# Nanobody design review: a Lachnospiraceae FeoA domain-containing protein

Target, FeoA domain-containing protein from Lachnospiraceae: MESLMNAKSGEVCTIKWMVGNPAVMDWIRGYDIEEGSQIQVIQQYSGSVIIGHGGVRLALDKTTAERIKI

Starting nanobody (VHH), numbered sequentially rather than by an antibody scheme: QVQLVESGGGLVQAGGSLRLSCAASGNIYSIYNMGWYRQTPGSQRELVATIFIEGSSTAGNTNYVDSVKGRFTISGDNAKNTVYLQMSSLKPEDTAVYYCNLLQIPRFGSRVDEYWGQGTQVTVSS

Predicted complex (target, then binder):
Amino acid sequence: MESLMNAKSGEVCTIKWMVGNPAVMDWIRGYDIEEGSQIQVIQQYSGSVIIGHGGVRLALDKTTAERIKI
Amino acid sequence: QVQLVESGGGLVQAGGSLRLSCAASGNIYSIYNMGWYRQTPGSQRELVATIFIEGSSTAGNTNYVDSVKGRFTISGDNAKNTVYLQMSSLKPEDTAVYYCNLLQIPRFGSRVDEYWGQGTQVTVSS
């Protein structure tokens, strides 16, 4: 089981679990991104990531990406 | 408010090279991502390469999908808000419309704004 912070650019991942700051994780869930969702890693930068899900793009810091397992 | 203009596409024989350019204009943030995507008829756009730009850095963090590693190089000219895709050792399977993409990043922990160019055709003959 690997953290999203280590995923490669272009990779399509299925989220296994999201366990971290409840406010941040609820914000992500508000875009229909949750356990079982497929996301694409668009850019990896020093543990921070930009992810894509449908027409939505989110920039996630390292702390958040570390807490999302794929 | 952001416009992207691609150029440099064309017809090339397998094994050849092309250099694509994408010039960004408008109100561009100090932190942004640019990338190249490609699309064939009947398929979704696929990511090819990205470059992350922060501040006034002349070099960005680059990422490539496995199918183009070692053959394609993305680079940027931050002074011109322009990125390039140097494509070498081209194969017929690289034939596609190539789209420039820009993501405006207000901060990490946010939704980002996405902009697309109109695309440029690359055709690799066998």

All structures and binding effects described here come from computational prediction, not from experiment.

## 1. I51L

I51L, in the nanobody's CDR2, was predicted to leave binding about the same. Ile51 only grazed target Gln43, and leucine did likewise, although neighboring Thr50 stopped packing against target Ile42. Exchanging similar hydrophobic side chains at so marginal a contact seemed to matter little, and the starting design was kept.

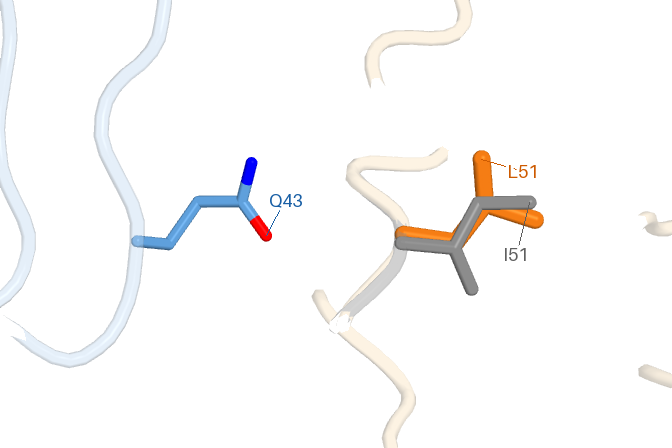
I51L beside target Gln43, with the old side chain in gray, the new one in orange and target residues in blue. The close-ups each come from a single predicted structure, whose polar contacts are dashed; only those that persist from model to model count as bonds in the text.

## 2. F108G

F108G was predicted to weaken binding sharply. In CDR3, Phe108 had rested against target Ser48, Ala59, Leu60 and Asp61, whereas the glycine candidate could not be placed reliably on the target. Removing the ring probably cost a broad packing surface and made the loop more flexible as well.

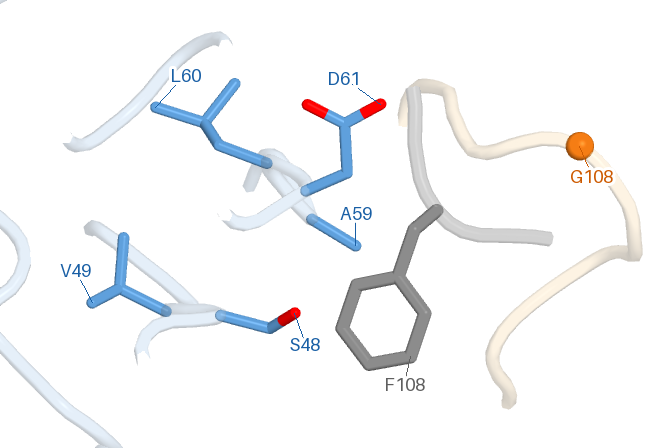
F108G laid onto the earlier design's pose, with target Ser48, Val49, Ala59, Leu60 and Asp61.

## 3. L103T

A large loss of binding was predicted for L103T, also in CDR3. Leu103 had packed against target Ile50, and with threonine the binding mode became uncertain. Shorter and more polar, threonine may have given up that hydrophobic contact without reaching another partner.

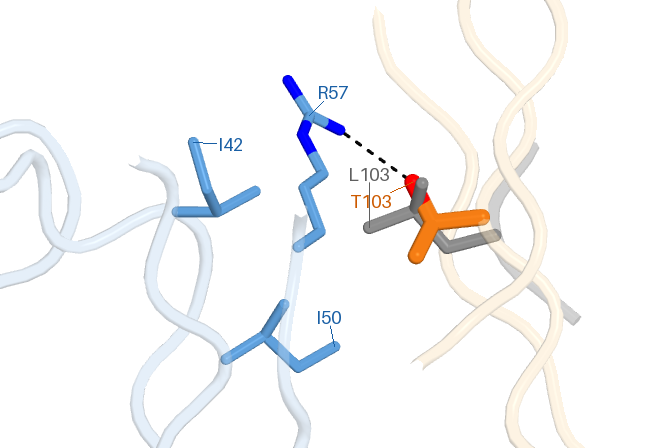
L103T with target Ile42, Ile50 and Arg57.

## 4. S110E

S110E was predicted to weaken binding. Serine and glutamate at this CDR3 position made the same backbone-to-backbone hydrogen bond with target Ala59, so the contacts did not explain the loss. One possibility was that a negative charge was poorly accommodated near target Trp27.

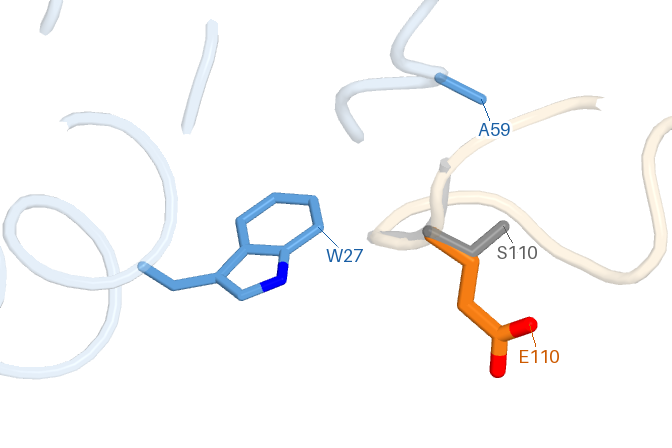
S110E with target Trp27 and Ala59.

## 5. R111M

With R111M in CDR3, predicted binding weakened. Arg111 had packed against Tyr31, in a target helix, and Leu58, in a target strand, and methionine kept both contacts. This suggested that arginine offered something beyond a greasy chain, perhaps its reach or its flat, positively charged tip, which can interact favorably with aromatic rings.

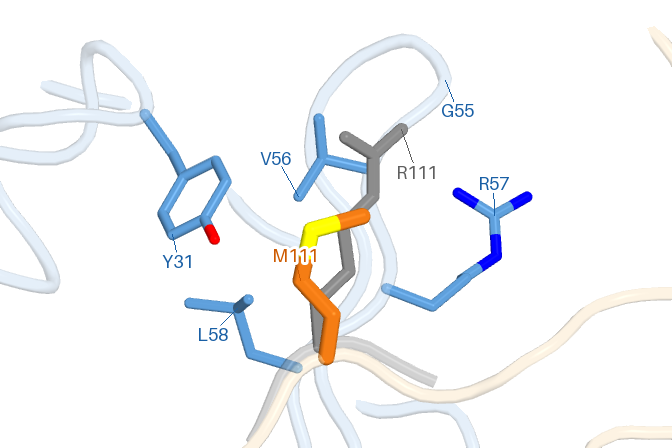
R111M with target Tyr31, Gly55, Val56, Arg57 and Leu58.

## 6. I105Y/R107I/V112M/E114Y

The CDR3 combination I105Y/R107I/V112M/E114Y was predicted to weaken binding greatly, and it yielded no dependable model of the complex. Previously, Ile105 had packed against target Ile50, while Arg107 had only brushed target Ala59. Val112 had packed against target Arg57 and Ala59 and made a backbone hydrogen bond with Arg57, which also formed a salt bridge with the nanobody's Glu114. Tyrosine could not reproduce that charge pair, and the larger residues at 105 and 112 may have crowded the strand, but no single change could be blamed.

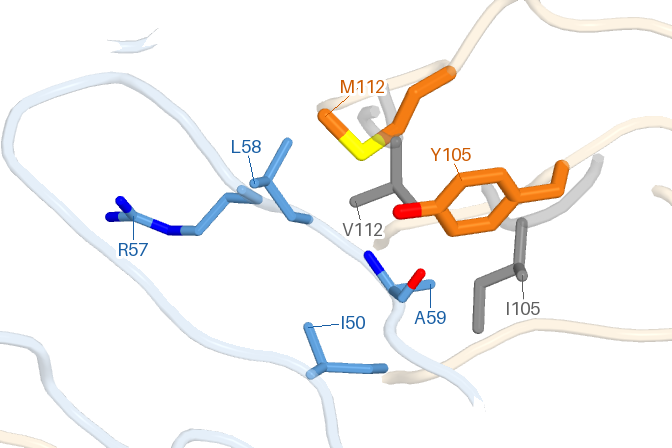
I105Y and V112M laid onto the earlier design's pose, with target Ile50, Arg57, Leu58 and Ala59.

## 7. E114D

E114D kept the negative charge and was predicted to weaken binding. Glu114 had both packed against target Arg57 and formed a salt bridge with it, while aspartate, one carbon shorter, hardly reached it. In the nanobody framework, Leu47 gained packing against target Gln40, and Asn63 lost its hydrogen bond to the backbone of target Gln44. The charge apparently needed a long enough side chain to be useful.

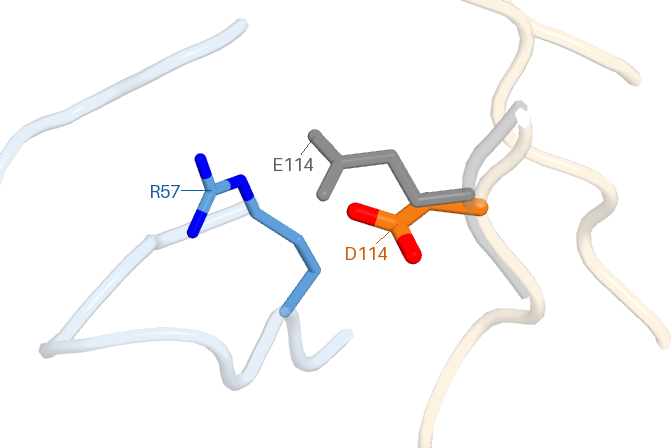
E114D beside target Arg57.

## 8. I51Q/F52H/G109D/V112N

For I51Q/F52H/G109D/V112N, the prediction was much weaker binding, with no clear docking arrangement. In CDR2, Ile51 had been peripheral, but Phe52 had packed against target Gln43 and Tyr45. In CDR3, Gly109 and Val112 had made backbone hydrogen bonds with target Ala59 and Arg57, respectively. Making these positions more polar may have disturbed both packing and loop shape, though the individual effects were not separable.

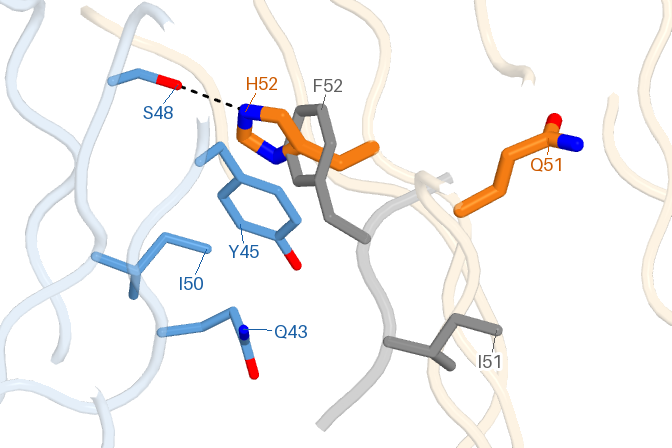
F52H and I51Q with target Gln43, Tyr45, Ser48 and Ile50.

## 9. L103D/F108D/S110K/E114F

L103D/F108D/S110K/E114F left predicted binding roughly unchanged. The contacts, however, were extensively rearranged. Asp108 kept no lasting contact where phenylalanine had packed broadly. Asp103 exchanged leucine's contact with target Ile50 for a salt bridge with target Arg57, taking over from Glu114, while Phe114 lay against target Gly55, Val56 and Arg57. Lys110 retained the backbone bond to target Ala59 and added packing against target Trp27.

Elsewhere, the nanobody's Tyr37 and Asn101 gained hydrogen bonds to target Arg57, and its Leu47 packed against target Gly10. Nanobody Thr50, Asn61 and Asn63 lost contacts with target Ile42, Tyr45 and Gln44, respectively. The gains plausibly offset the losses, and the starting design remained the best design so far.

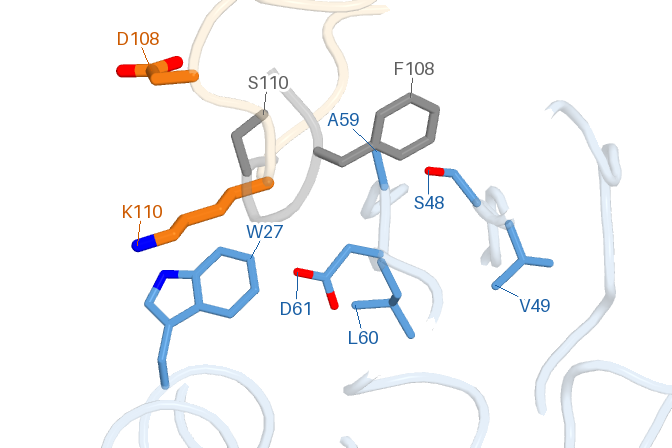
S110K and F108D with target Trp27, Ser48, Val49, Ala59, Leu60 and Asp61.

## 10. I31L/Q104N/R107Y/S110V

I31L/Q104N/R107Y/S110V was predicted to strengthen binding, and all four changes were carried forward. Position 31 in CDR1 and position 104 in CDR3 had no persistent target contact before or after. Tyr107 skimmed target Ala59 as arginine had, and Val110 preserved the backbone bond to it. The nanobody's Leu103 gained packing against target Arg57, while its Asn33 and Thr50 lost packing against target Ile50 and Ile42, and its Asn63 lost the bond to target Gln44.

These contacts offered no clear explanation. Valine favors an extended backbone and might have steadied the pairing with the target strand, but the gain could be credited only to the set.

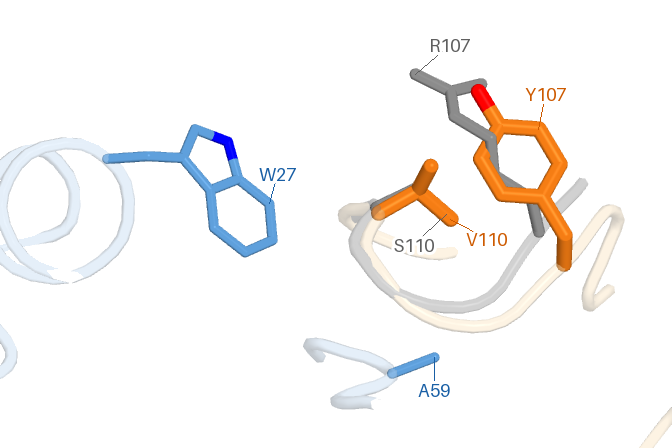
S110V and R107Y with target Trp27 and Ala59.

## 11. F52L/L103Y/F108D/R111K

Made on the new best design, F52L/L103Y/F108D/R111K was predicted to weaken binding severely, leaving the nanobody's placement unresolved. Each replaced residue had packed against the target: Phe52 against Gln43 and Tyr45, Leu103 against Arg57, and Arg111 against Tyr31 and Leu58. Phe108 had covered a patch that now included target Tyr45. F108D had been tolerated in candidate 9, so its cost may have depended on the compensating contacts seen there, though any of the other changes could have contributed.

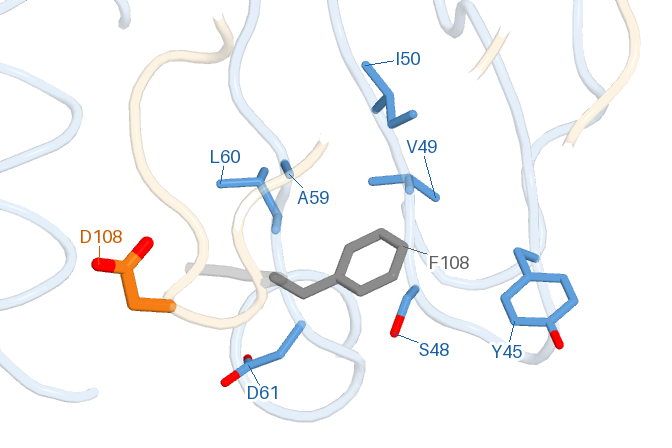
F108D laid onto the earlier design's pose, with target Tyr45, Ser48, Val49, Ile50, Ala59, Leu60 and Asp61.

## 12. V110P

Predicted binding weakened steeply with V110P. Val110 had hydrogen-bonded through its backbone to target Ala59, and the proline candidate gave no trustworthy bound structure. Proline lacks a backbone NH and restricts the chain's conformation, so it probably disrupted the pairing that serine, glutamate, lysine and valine had all preserved.

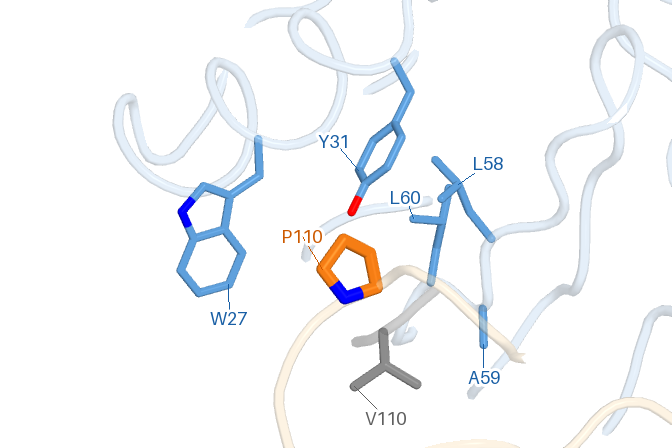
V110P with target Trp27, Tyr31, Leu58, Ala59 and Leu60.

## 13. N33M/V110M/R111V/E114D

N33M/V110M/R111V/E114D was predicted to weaken binding by a wide margin, and its position on the target was uncertain. The original residues had supplied a hydrogen bond from CDR1 Asn33 to target Gln43, the Val110 backbone bond to target Ala59, Arg111's packing against target Tyr31 and Leu58, and the Glu114 salt bridge to target Arg57. E114D and another replacement of Arg111 had each been unfavorable alone, making those positions reasonable suspects without clearing the methionines.

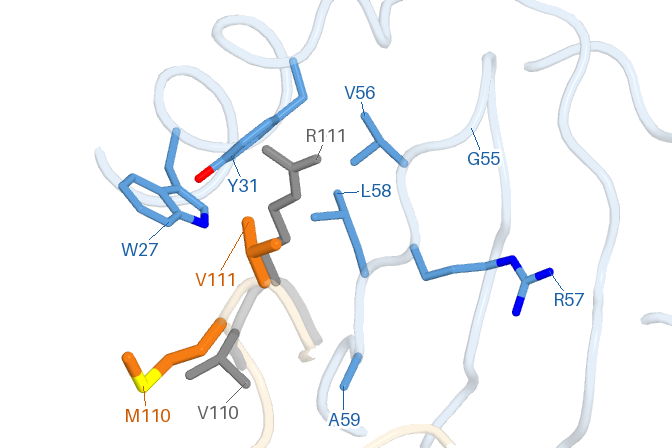
R111V and V110M with target Trp27, Tyr31, Gly55, Val56, Arg57, Leu58 and Ala59.

## 14. N33V

Stronger binding was predicted for N33V, which joined the best design so far. Asn33 had hydrogen-bonded to target Gln43, whereas valine packed against it, and the nanobody's Asn63 picked up a hydrogen bond to the same glutamine. The design thus appeared to gain a compact nonpolar contact while the target's amide still found a polar partner.

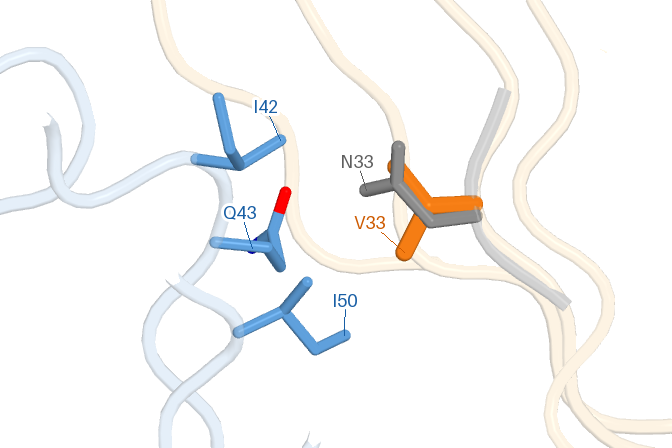
N33V with target Ile42, Gln43 and Ile50.

## 15. R111H

R111H was predicted to weaken binding drastically. Histidine still packed against target Tyr31 and Leu58, as arginine had, so the contacts alone did not account for the result. Being shorter and mostly uncharged at neutral pH, it may have lacked the same features as methionine, while also being less able to adjust its shape.

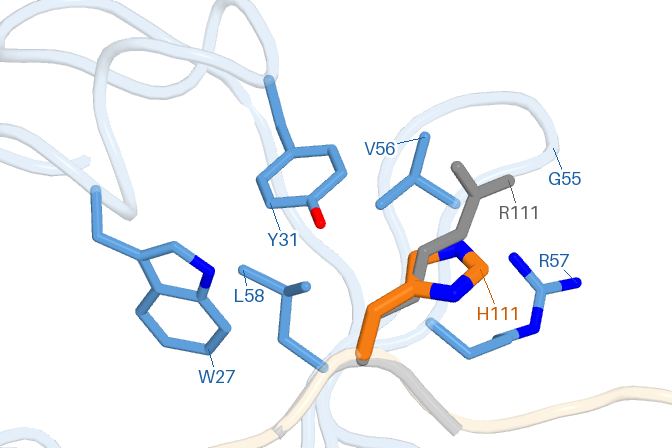
R111H with target Trp27, Tyr31, Gly55, Val56, Arg57 and Leu58.

## 16. F52M

F52M was predicted to strengthen binding and was carried forward. Methionine packed against target Gln43 and Tyr45, the same partners that phenylalanine had in this part of CDR2. No new contact explained the gain, though a flexible hydrophobic chain may have fitted this surface more closely than a rigid ring.

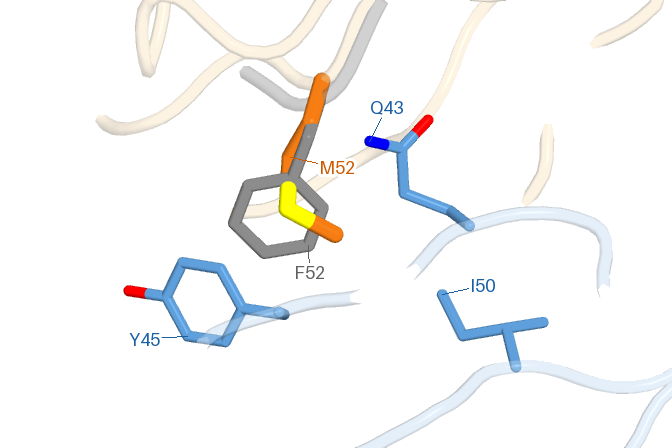
F52M with target Gln43, Tyr45 and Ile50.

## 17. I51A

I51A made little difference to predicted binding and was not adopted. Alanine, like isoleucine, had only a glancing contact with target Gln43. Together with I51L, this suggested that the size of a nonpolar side chain here mattered little to the interface.

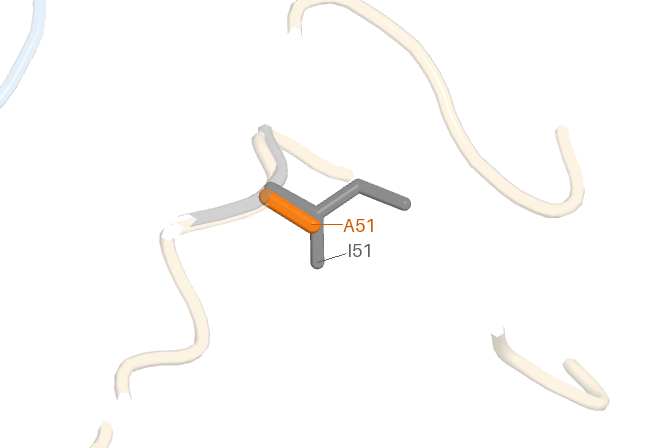
I51A, with no target residue close enough to be drawn.

## 18. R111F

The prediction for R111F was a major weakening of binding. Phenylalanine retained arginine's packing against target Tyr31 and Leu58 and added target Val56, while the nanobody's Val112 gained packing against target Leu58 and Ala59. The extra contacts evidently did not make up for what was lost. As with methionine and histidine, the missing feature was plausibly arginine's long, charged side chain.

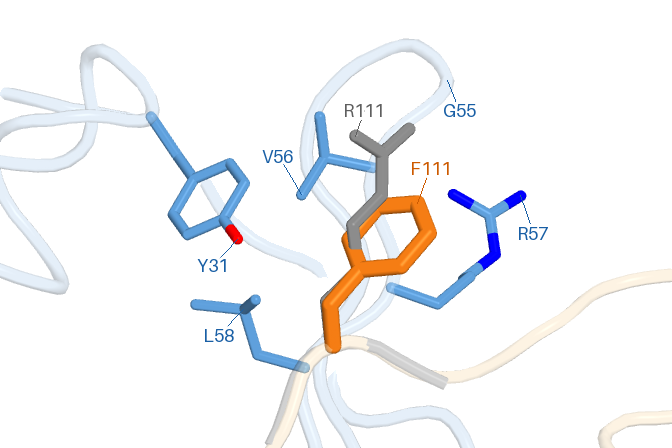
R111F with target Tyr31, Gly55, Val56, Arg57 and Leu58.

## 19. I105L/F108V/G109I/R111L

I105L/F108V/G109I/R111L was predicted to weaken binding heavily, and no convincing complex emerged. Ile105 had packed against target Ile50, Phe108 had spanned the patch from target Tyr45 to Asp61, Gly109 had made a backbone bond to target Ala59, and Arg111 had lain against target Tyr31 and Leu58. Although all the replacements were hydrophobic, they shrank the side chain at 108, added bulk at 109 and removed the charge at 111. Any of these could have contributed.

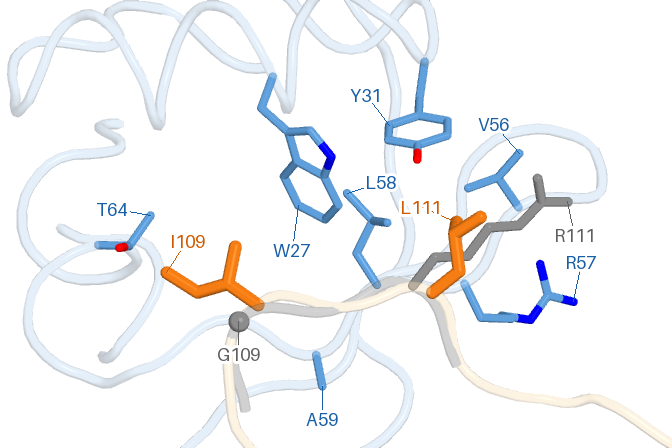
R111L and G109I with target Trp27, Tyr31, Val56, Arg57, Leu58, Ala59 and Thr64.

## The final design

Candidate 16 was the best overall, carrying I31L/N33V/F52M/Q104N/R107Y/S110V. It was predicted to bind far more strongly than the starting nanobody, and its interface was modelled with confidence.

Final sequence: QVQLVESGGGLVQAGGSLRLSCAASGNIYSLYVMGWYRQTPGSQRELVATIMIEGSSTAGNTNYVDSVKGRFTISGDNAKNTVYLQMSSLKPEDTAVYYCNLLNIPYFGVRVDEYWGQGTQVTVSS

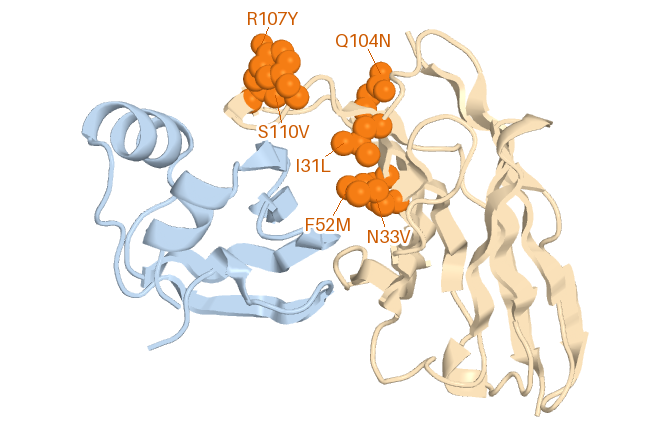
The whole final complex, with the target in pale blue, the nanobody in pale orange and the side chains that differ from the start as orange spheres.

## What the predictions favor for this target

The predictions favored a CDR3 that pairs with the target strand at Arg57 and Ala59 through the backbones of nanobody residues 109, 110 and 112. The best design had glycine at 109 and valine at 110 and 112. Around that pairing, the preferred nanobody side chains were a broad aromatic at 108 covering target Tyr45, Ser48, Ile50 and Ala59 through Asp61, arginine at 111 against target Tyr31 and Leu58, and glutamate at 114 reaching target Arg57. Hydrophobic Leu103 packed against target Ile42 and Arg57, and Ile105 against target Ile50. An acid at 103 offered another route to target Arg57, but only a tie within a larger rearrangement.

At target Gln43 and Tyr45, the predictions favored nonpolar packing from nanobody Val33 and Met52, supported by hydrogen bonds from Thr50, Asn61 and Asn63 to Gln43 and from Glu54 to Tyr45. Nanobody position 51 tolerated leucine or alanine without benefit.

The nanobody changes that the predictions argued against most directly were glycine at 108, threonine at 103, proline or glutamate at 110, aspartate at 114, and every replacement tried for Arg111, even those that kept or extended its contacts.